# Swapping side chains on a minibinder for a 2'-5' RNA ligase

The target is a 2'-5' RNA ligase from Chitinophaga, or possibly one domain of it. The site spans its N-terminal stretch, several strands and loops rich in arginine, lysine and histidine. All structures and binding outcomes here are computational predictions, not experimental measurements.

Target: MSTAQLSLFGTDAIPAARSRCDYFILISPPQKIIAKVAAKKRSLNKTVPAGDENLRSIAHISLYRMLVPENDDLVLLKLRRALAHLYRFTVRLNGAELFMHGRSKVSLVLKIENPEPVRMIHAFIAREFRTSKSITPHLTIARNIPSRYAEKIRLQDFQLYDEFLCEKITVLKKTDGQEYFSVLLDIPLRQY

Starting binder, 64 residues: VRKLTQDETLDLIAVLAEKSGGIPEQELFLRIMRALGYSDNDEDAYENGNLTLEEIEAAYAKIQ

The predicted pose of the binder on its target:
């Protein structure tokens, strides 16, 4: 029975781990949106135990994330190439919804009315890093909420209808042992 | 059963990627995380990428 776990790797020891950096590529909204989302994070925390991680998280729209051996020059070269011909665009936030993750967790998110420019940026980045998964663009208010709290979340209280110009793509980096991401670079999108 | 670190998890997935005809390591990782029920969001996959050996083996078997 338990030998199934050993058959893929045999009895060999796990290979020596290679150290990796966490590169996180995202859209940073302007401060006015960050402040509005932070207020919603605090309001949610009064109702459900969303955790300190959700309170500390700064509003963003995730584009891509990878754990790879540290090589900032190569990562930035590929990102600049992926983004070289992409233009700034308006992001339109269109209210809140819950994303269900299997049967145990939910995320409270802001919907993006016009997701296709975001999907296109993701697709160009994913192509450079040879991954094929598509995304559902969103701006997270809180993640990893136990699903038993979903009925306590009144979506009406979390609606946000607003917009902002996406002028740049932010690259965050976290090395092994660091607690927080730091900004590695902002890559500007083209003007018309 | 012990949760591996993220580096240990990716090192084992790299071994499987090589055995699977050289599929990119990151592509196989994301397929494994999808098979385990994590979202399409890479943020979710990487924040939960501390897997057990059993989880890796079961997910890999499903995607073969």
């Amino acid at each position: 029975m338990s030998t199934a776990q050993l058959s893929l790797f045999g009895t060999d020891a796990i290979p020596a781990a290679r150290s990796r950096c966490d590169y996180f590529i995202l859209i940073s909204p302007p401060q006015k949106i960050i402040a509005k989302v932070a207020a919603k994070k605090r309001s949610l925390n009064k109702t459900v135990p969303a955790g300190d991680e959700n309170l500390r998280s700064i509003a963003h729209i995730s584009l891509y994330r990878m754990l790879v051996p540290e090589n900032d020059d190569l990562v930035l070269l590929k990102l600049r190439r992926a983004l070289a011909h992409l233009y700034r665009f308006t992001v339109r936030l269109n209210g809140a919804e819950l994303f269900m993750h299997g049967r145990s967790k939910v995320s409270l998110v802001l919907k993006i009315e016009n997701p296709e420019p975001v999907r296109m940026i993701h697709a160009f980045i994913a192509r450079e890093f040879r991954t094929s998964k598509s995304i559902t663009p969103h701006l997270t208010i809180a993640r990893n909420i136990p699903s038993r709290y979903a009925e306590k979340i009144r979506l009406q209280d979390f609606q946000l209808y607003d917009e902002f110009l996406c002028e740049k793509i932010t690259v965050l980096k976290k090395t092994d042992g660091q607690e927080y991401f730091s900004v590695l670079l902002d890559i500007p999108l083209r003007q018309y | 059963v012990r949760k591996l670190t993220q580096d240990e998890t990716l090192d084992l997935i790299a071994v499987l990627a090589e055995k699977s005809g050289g599929i990119p390591e990151q592509e196989l990782f994301l397929r494994i995380m999808r098979a385990l029920g994590y979202s399409d969001n890479d943020e979710d996959a990487y924040e939960n990428g501390n897997l057990t050996l059993e989880e890796i083996e079961a997910a890999y078997a499903k995607i073969q």

Every swap is in the binder, and each mutant is compared with the best design so far, the incumbent.

## 1. Position 12

Q: Binder L12, in helix 1, packs against target F9 and I14. What's the likely effect of L to Y at position 12?

A: Likely a gain in binding, so Y12 is kept. The tyrosine finds no steady partner, and the contacts don't explain the gain.

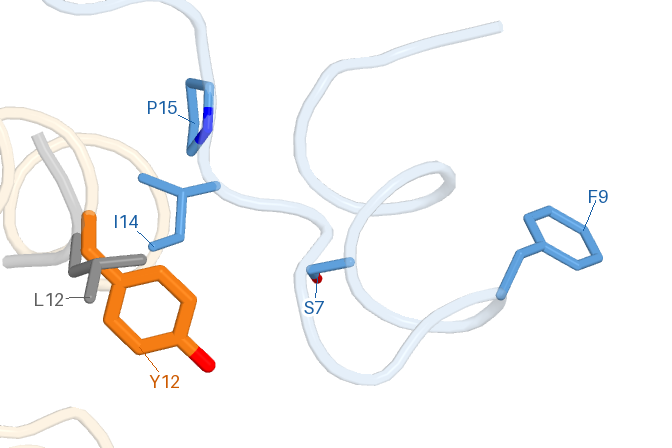
L to Y at position 12 near target F9, I14 and P15, with the old side chain gray, the new one orange and the target blue. Throughout, dashed lines are the polar contacts of just the one model drawn; the text counts only contacts that most of the models share.

## 2. Position 19

Q: Binder K19, in helix 1, now has no steady target contact. How does K to D at position 19 affect binding strength?

A: Predicted strength drops sharply, and no reliable pose emerges. Lost contacts can't explain this, though aspartate may weaken the helix.

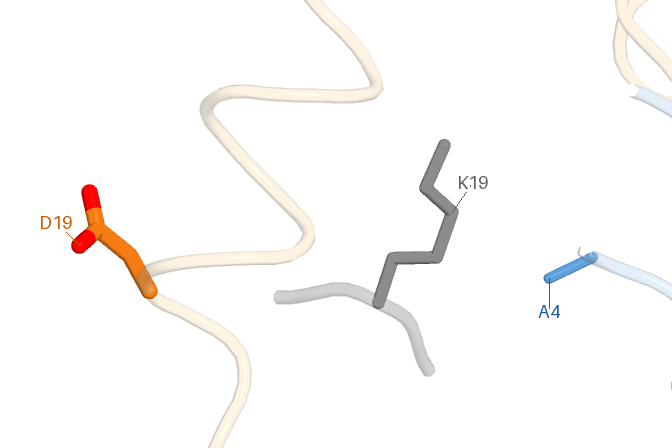
K to D at position 19, overlaid on the incumbent's pose near target A4.

## 3. Positions 40 and 46

Q: Binder loop residue D40 contacts target K133. Y46, in helix 3, packs along target R65 to L67 and hydrogen-bonds to R65's backbone. Is D to R at position 40 with Y to F at position 46 worth pursuing?

A: No, predicted binding is far worse, with no convincing pose. Arginine may repel target K133, and phenylalanine lacks the hydroxyl; either could be responsible.

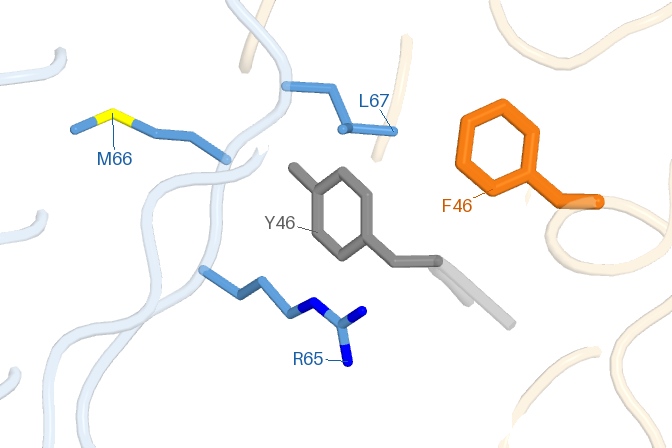
Y to F at position 46, overlaid on the incumbent's pose beside target R65, M66 and L67.

## 4. Positions 11 and 26

Q: Binder D11, in helix 1, forms salt bridges with target R18 and R20. Q26, in helix 2, rests on target V68. What should we expect from D to L at position 11 with Q to H at position 26?

A: Likely a large loss in binding, and the pose becomes uncertain. Leucine cannot form salt bridges, though the histidine may share the blame.

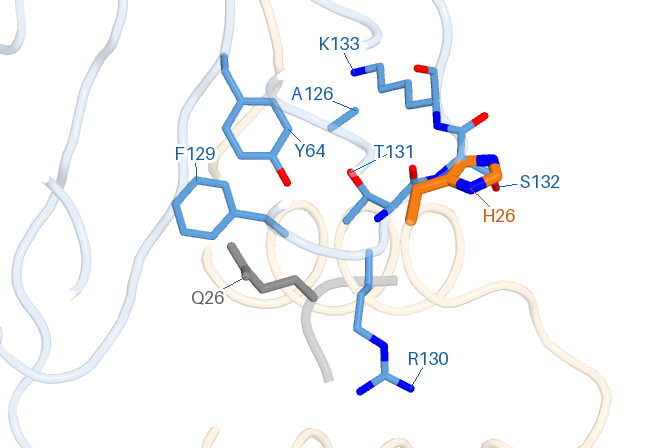
Q to H at position 26, overlaid on the incumbent's pose near target Y64, T131 and K133.

## 5. Positions 39 and 41

Q: In the binder's loop, S39 grazes target H101 and K133, and N41 grazes target K133 and H138. What is the impact of S to Q at position 39 with N to D at position 41?

A: Predicted binding strengthens, and both swaps stay. Q39 makes only glancing contact, but D41 hydrogen-bonds to target H138 and K133, and binder D40 gains a backbone bond to target T136. The loop may sit better, though neither swap is tested alone.

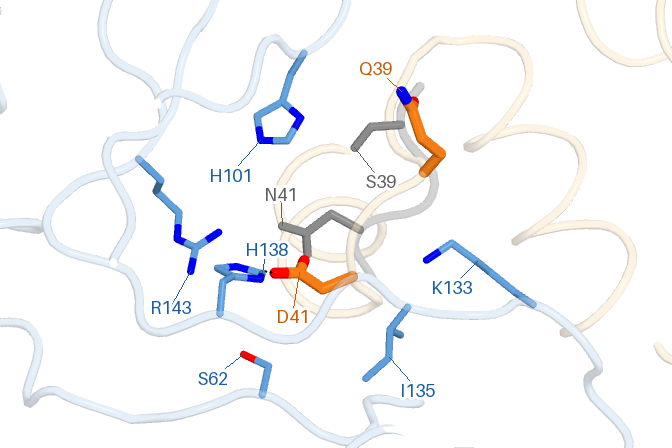
S to Q at position 39 and N to D at position 41, near target H101, K133 and H138.

## 6. Position 15

Q: Binder V15, in helix 1, brushes target P15. Is V to G at position 15 worth pursuing?

A: No, it is predicted to bind worse. Glycine makes no steady contact, and its flexibility may loosen the helix.

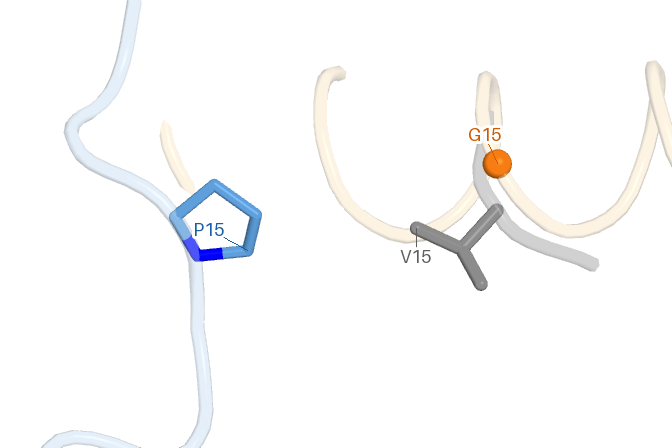
V to G at position 15 beside target P15.

## 7. Position 44

Q: Binder D44, in helix 3, hydrogen-bonds to target H101 and forms a salt bridge with target R143. What's the likely effect of D to G at position 44?

A: Likely a large loss in binding. Glycine only grazes R143, and the preceding binder loop sheds contacts too. The carboxylate probably anchors this region.

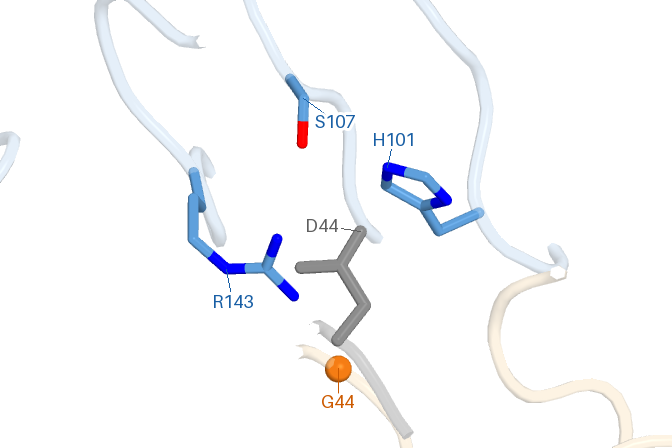
D to G at position 44 near target H101, S107 and R143.

## 8. Position 6

Q: Binder Q6, in helix 1, lies against target L67. How does Q to F at position 6 affect binding?

A: Predicted binding weakens. The ring still meets L67, while distant binder residues Y38 and D40 lose contacts, so the local packing offers no explanation.

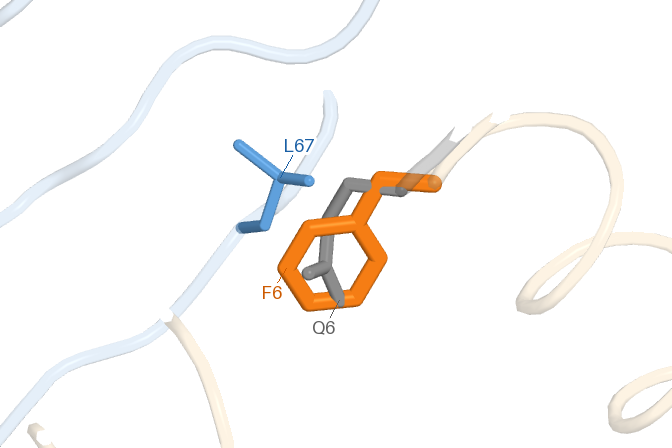
Q to F at position 6 beside target L67.

## 9. Positions 11, 39 and 47

Q: Binder D11 pairs with target R18 and R20, Q39 skims target K133 and S134, and E47, in helix 3, pairs with target R65. Is combining D to E at position 11, Q to M at position 39 and E to D at position 47 worthwhile?

A: No, predicted binding is much worse, without a dependable pose. Charges are preserved, so side-chain reach may matter, but the swaps can't be separated.

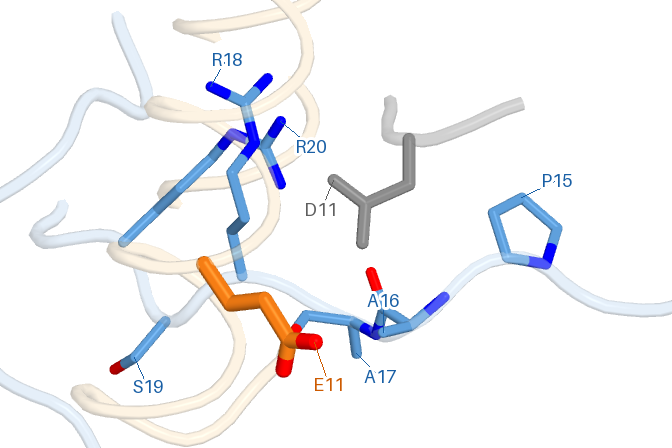
D to E at position 11, overlaid on the incumbent's pose beside target A17, R18 and R20.

## 10. Position 34

Q: Binder R34, in helix 2, packs against target K133. What's the likely effect of R to D at position 34?

A: Likely a large loss, with no trustworthy pose. An acid beside lysine sounds attractive, but arginine's long chain may supply packing or helix stability that aspartate cannot.

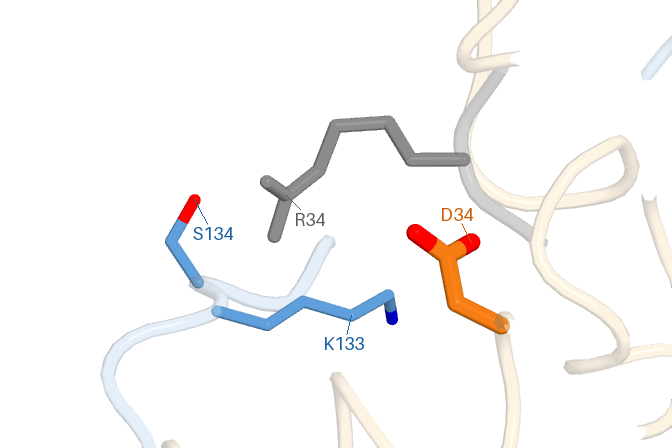
R to D at position 34, overlaid on the incumbent's pose near target K133 and S134.

## 11. Position 42

Q: Binder D42, in helix 3, packs on target Y64 and R65 and forms a salt bridge with target K133. What is the impact of D to N at position 42?

A: Predicted binding increases, and N42 joins the incumbent. It keeps the packing and trades the salt bridge for a hydrogen bond to target R65's backbone. A neutral side chain may be easier to bury here.

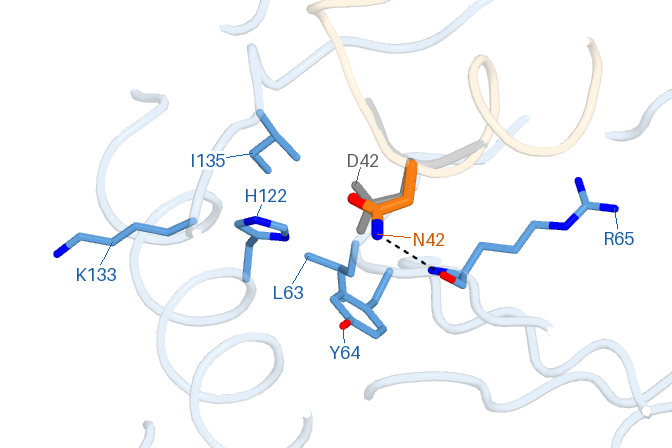
D to N at position 42 among target Y64, R65 and K133.

## 12. Positions 7, 10 and 57

Q: In binder helix 1, D7 pairs with target R20, and L10 packs on target R20 and L67. E57, in helix 4, has no steady partner. Is D to N at position 7, L to F at position 10 and E to A at position 57 worth pursuing?

A: Yes, predicted binding improves, and all three carry forward. N7 hydrogen-bonds to target R20 and R18's backbone, F10 keeps leucine's partners, and A57 meets target L8. Packing around the target's N-terminal stretch may improve, but no single swap can be credited.

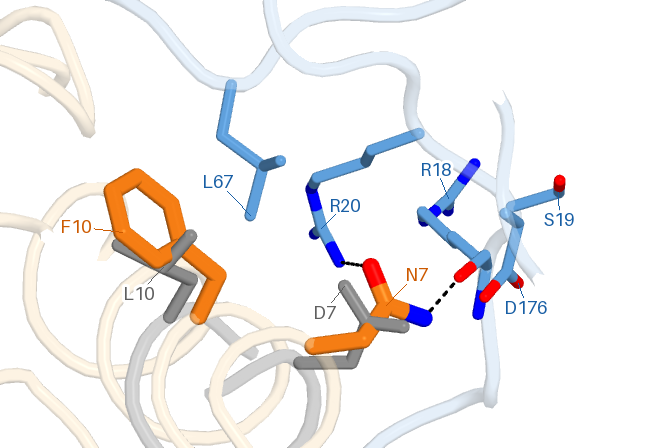
D to N at position 7 and L to F at position 10, near target R18, R20 and L67.

## 13. Positions 10, 39 and 42

Q: Binder F10 packs on target R20 and L67, Q39 grazes target S134, and N42 sits against target Y64 and R65. What's the likely effect of F to W at position 10, Q to Y at position 39 and N to Y at position 42?

A: Likely no real change, so the incumbent stays. W10 keeps the same partners, Y39's backbone bonds to target K133, and Y42 reaches target L63, H122 and I135. Binder N7 and E25 lose polar contacts, perhaps offsetting those additions.

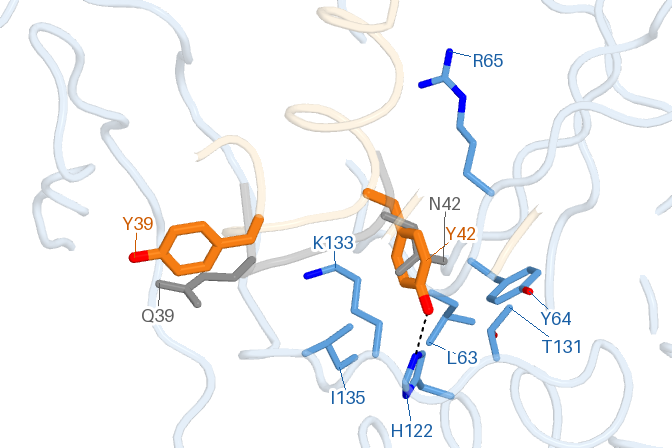
Q to Y at position 39 and N to Y at position 42, near target Y64, H122 and K133.

## 14. Position 37

Q: Binder loop residue G37 shares a backbone hydrogen bond with target G102. How does G to M at position 37 affect binding?

A: Predicted binding falls steeply, and the model settles on no pose. This close approach may need glycine's small size or backbone freedom.

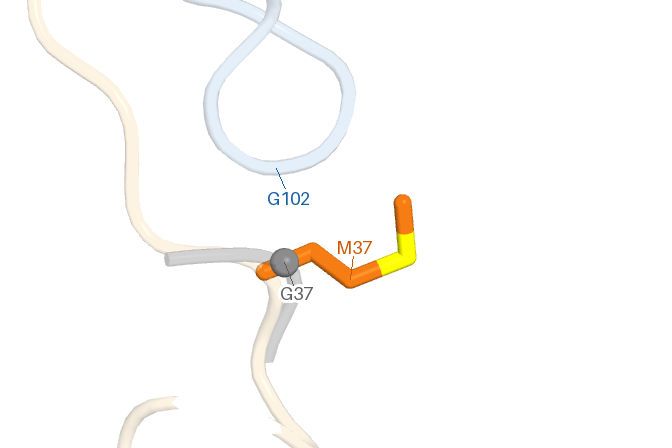
G to M at position 37, overlaid on the incumbent's pose beside target G102.

## 15. Positions 12 and 42

Q: Binder Y12 now packs on target F9 and P15, and N42 on target Y64 and R65. Is Y to L at position 12 with N to D at position 42 worth pursuing?

A: No, it is expected to bind worse. L12 keeps both partners, but D42 touches its neighbours only lightly. This agrees with mutants 1 and 11, where each opposite swap is predicted to help alone.

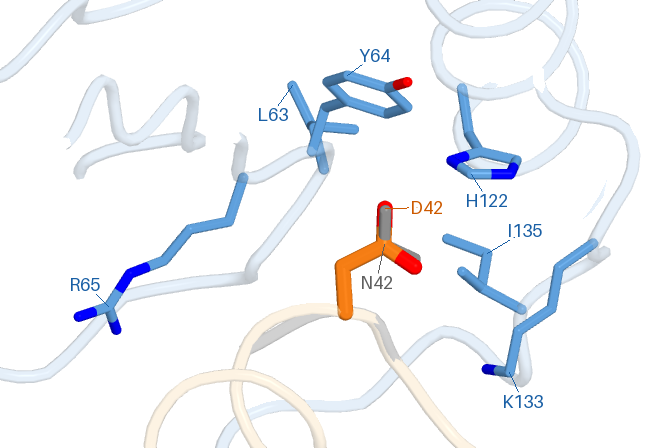
N to D at position 42 among target Y64, R65 and K133.

## 16. Positions 40 and 47

Q: Binder D40 packs on target F99 and hydrogen-bonds to target T136, while E47 pairs with target R65 and touches R143. What's the likely effect of D to K at position 40 with E to W at position 47?

A: Likely a large loss, with no credible pose. Removing two acids and adding a lysine probably suits this basic surface poorly, though their shares are unknown.

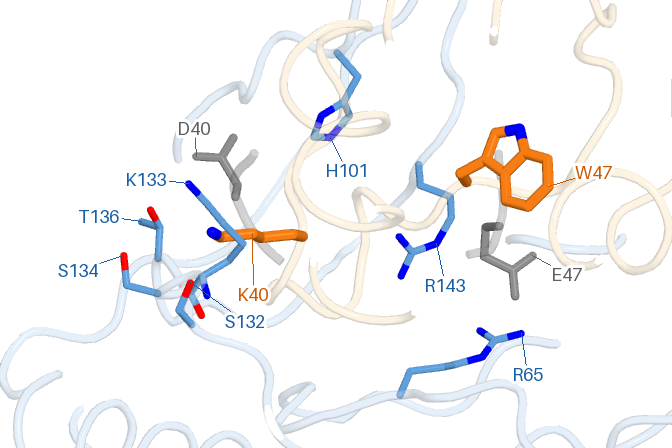
D to K at position 40 and E to W at position 47, overlaid on the incumbent's pose near target R65, T136 and R143.

## 17. Positions 16 and 43

Q: Binder L16, in helix 1, packs on target L8 and F9. E43, in helix 3, bonds to target H60, S62 and R143. What is the impact of L to E at position 16 with E to V at position 43?

A: Predicted binding decreases greatly. E16 has no steady contact, and V43 packs on target F24, S62, Y64 and R65 without polar bonds. Losing either the hydrophobic contact or the polar network could explain it.

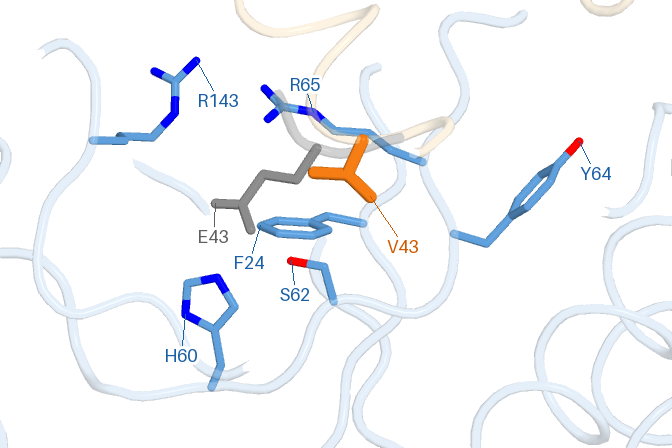
E to V at position 43 among target F24, H60, S62 and R143.

## What this target wants

The best design is mutant 12, with a confidently modelled interface and predicted binding far better than the start's.

Final binder: VRKLTQNETFDYIAVLAEKSGGIPEQELFLRIMRALGYQDDNEDAYENGNLTLEEIAAAYAKIQ

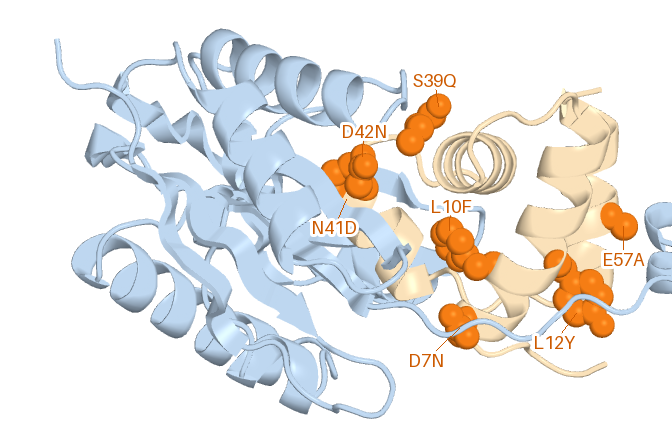
The final complex, with the target pale blue, the binder pale orange and side chains that differ from the start as orange spheres.

The predictions favor acids facing the target's basic, polar surface: binder D11 at target R20, D41 at H138, E43 and D44 at R143, and E47 at R65. D44 has the clearest support, since the others change only alongside further swaps. Acid isn't favored everywhere: neutral N42 beats aspartate, and the best design carries N7.

They also favor hydrophobic packing, with binder Y12, V15, L16 and A57 against the target's L8, F9 and P15 patch, and F10 and Y46 against its L67. The connecting loop does best with G37 against target G102 and D40 against target T136.

The swaps to avoid, by these predictions, are glycine at binder position 15 or 44, aspartate at 19 or 34, phenylalanine at 6, bulk at 37 and probably positive charge at 40. Extra contacts from larger rings need not improve predicted binding.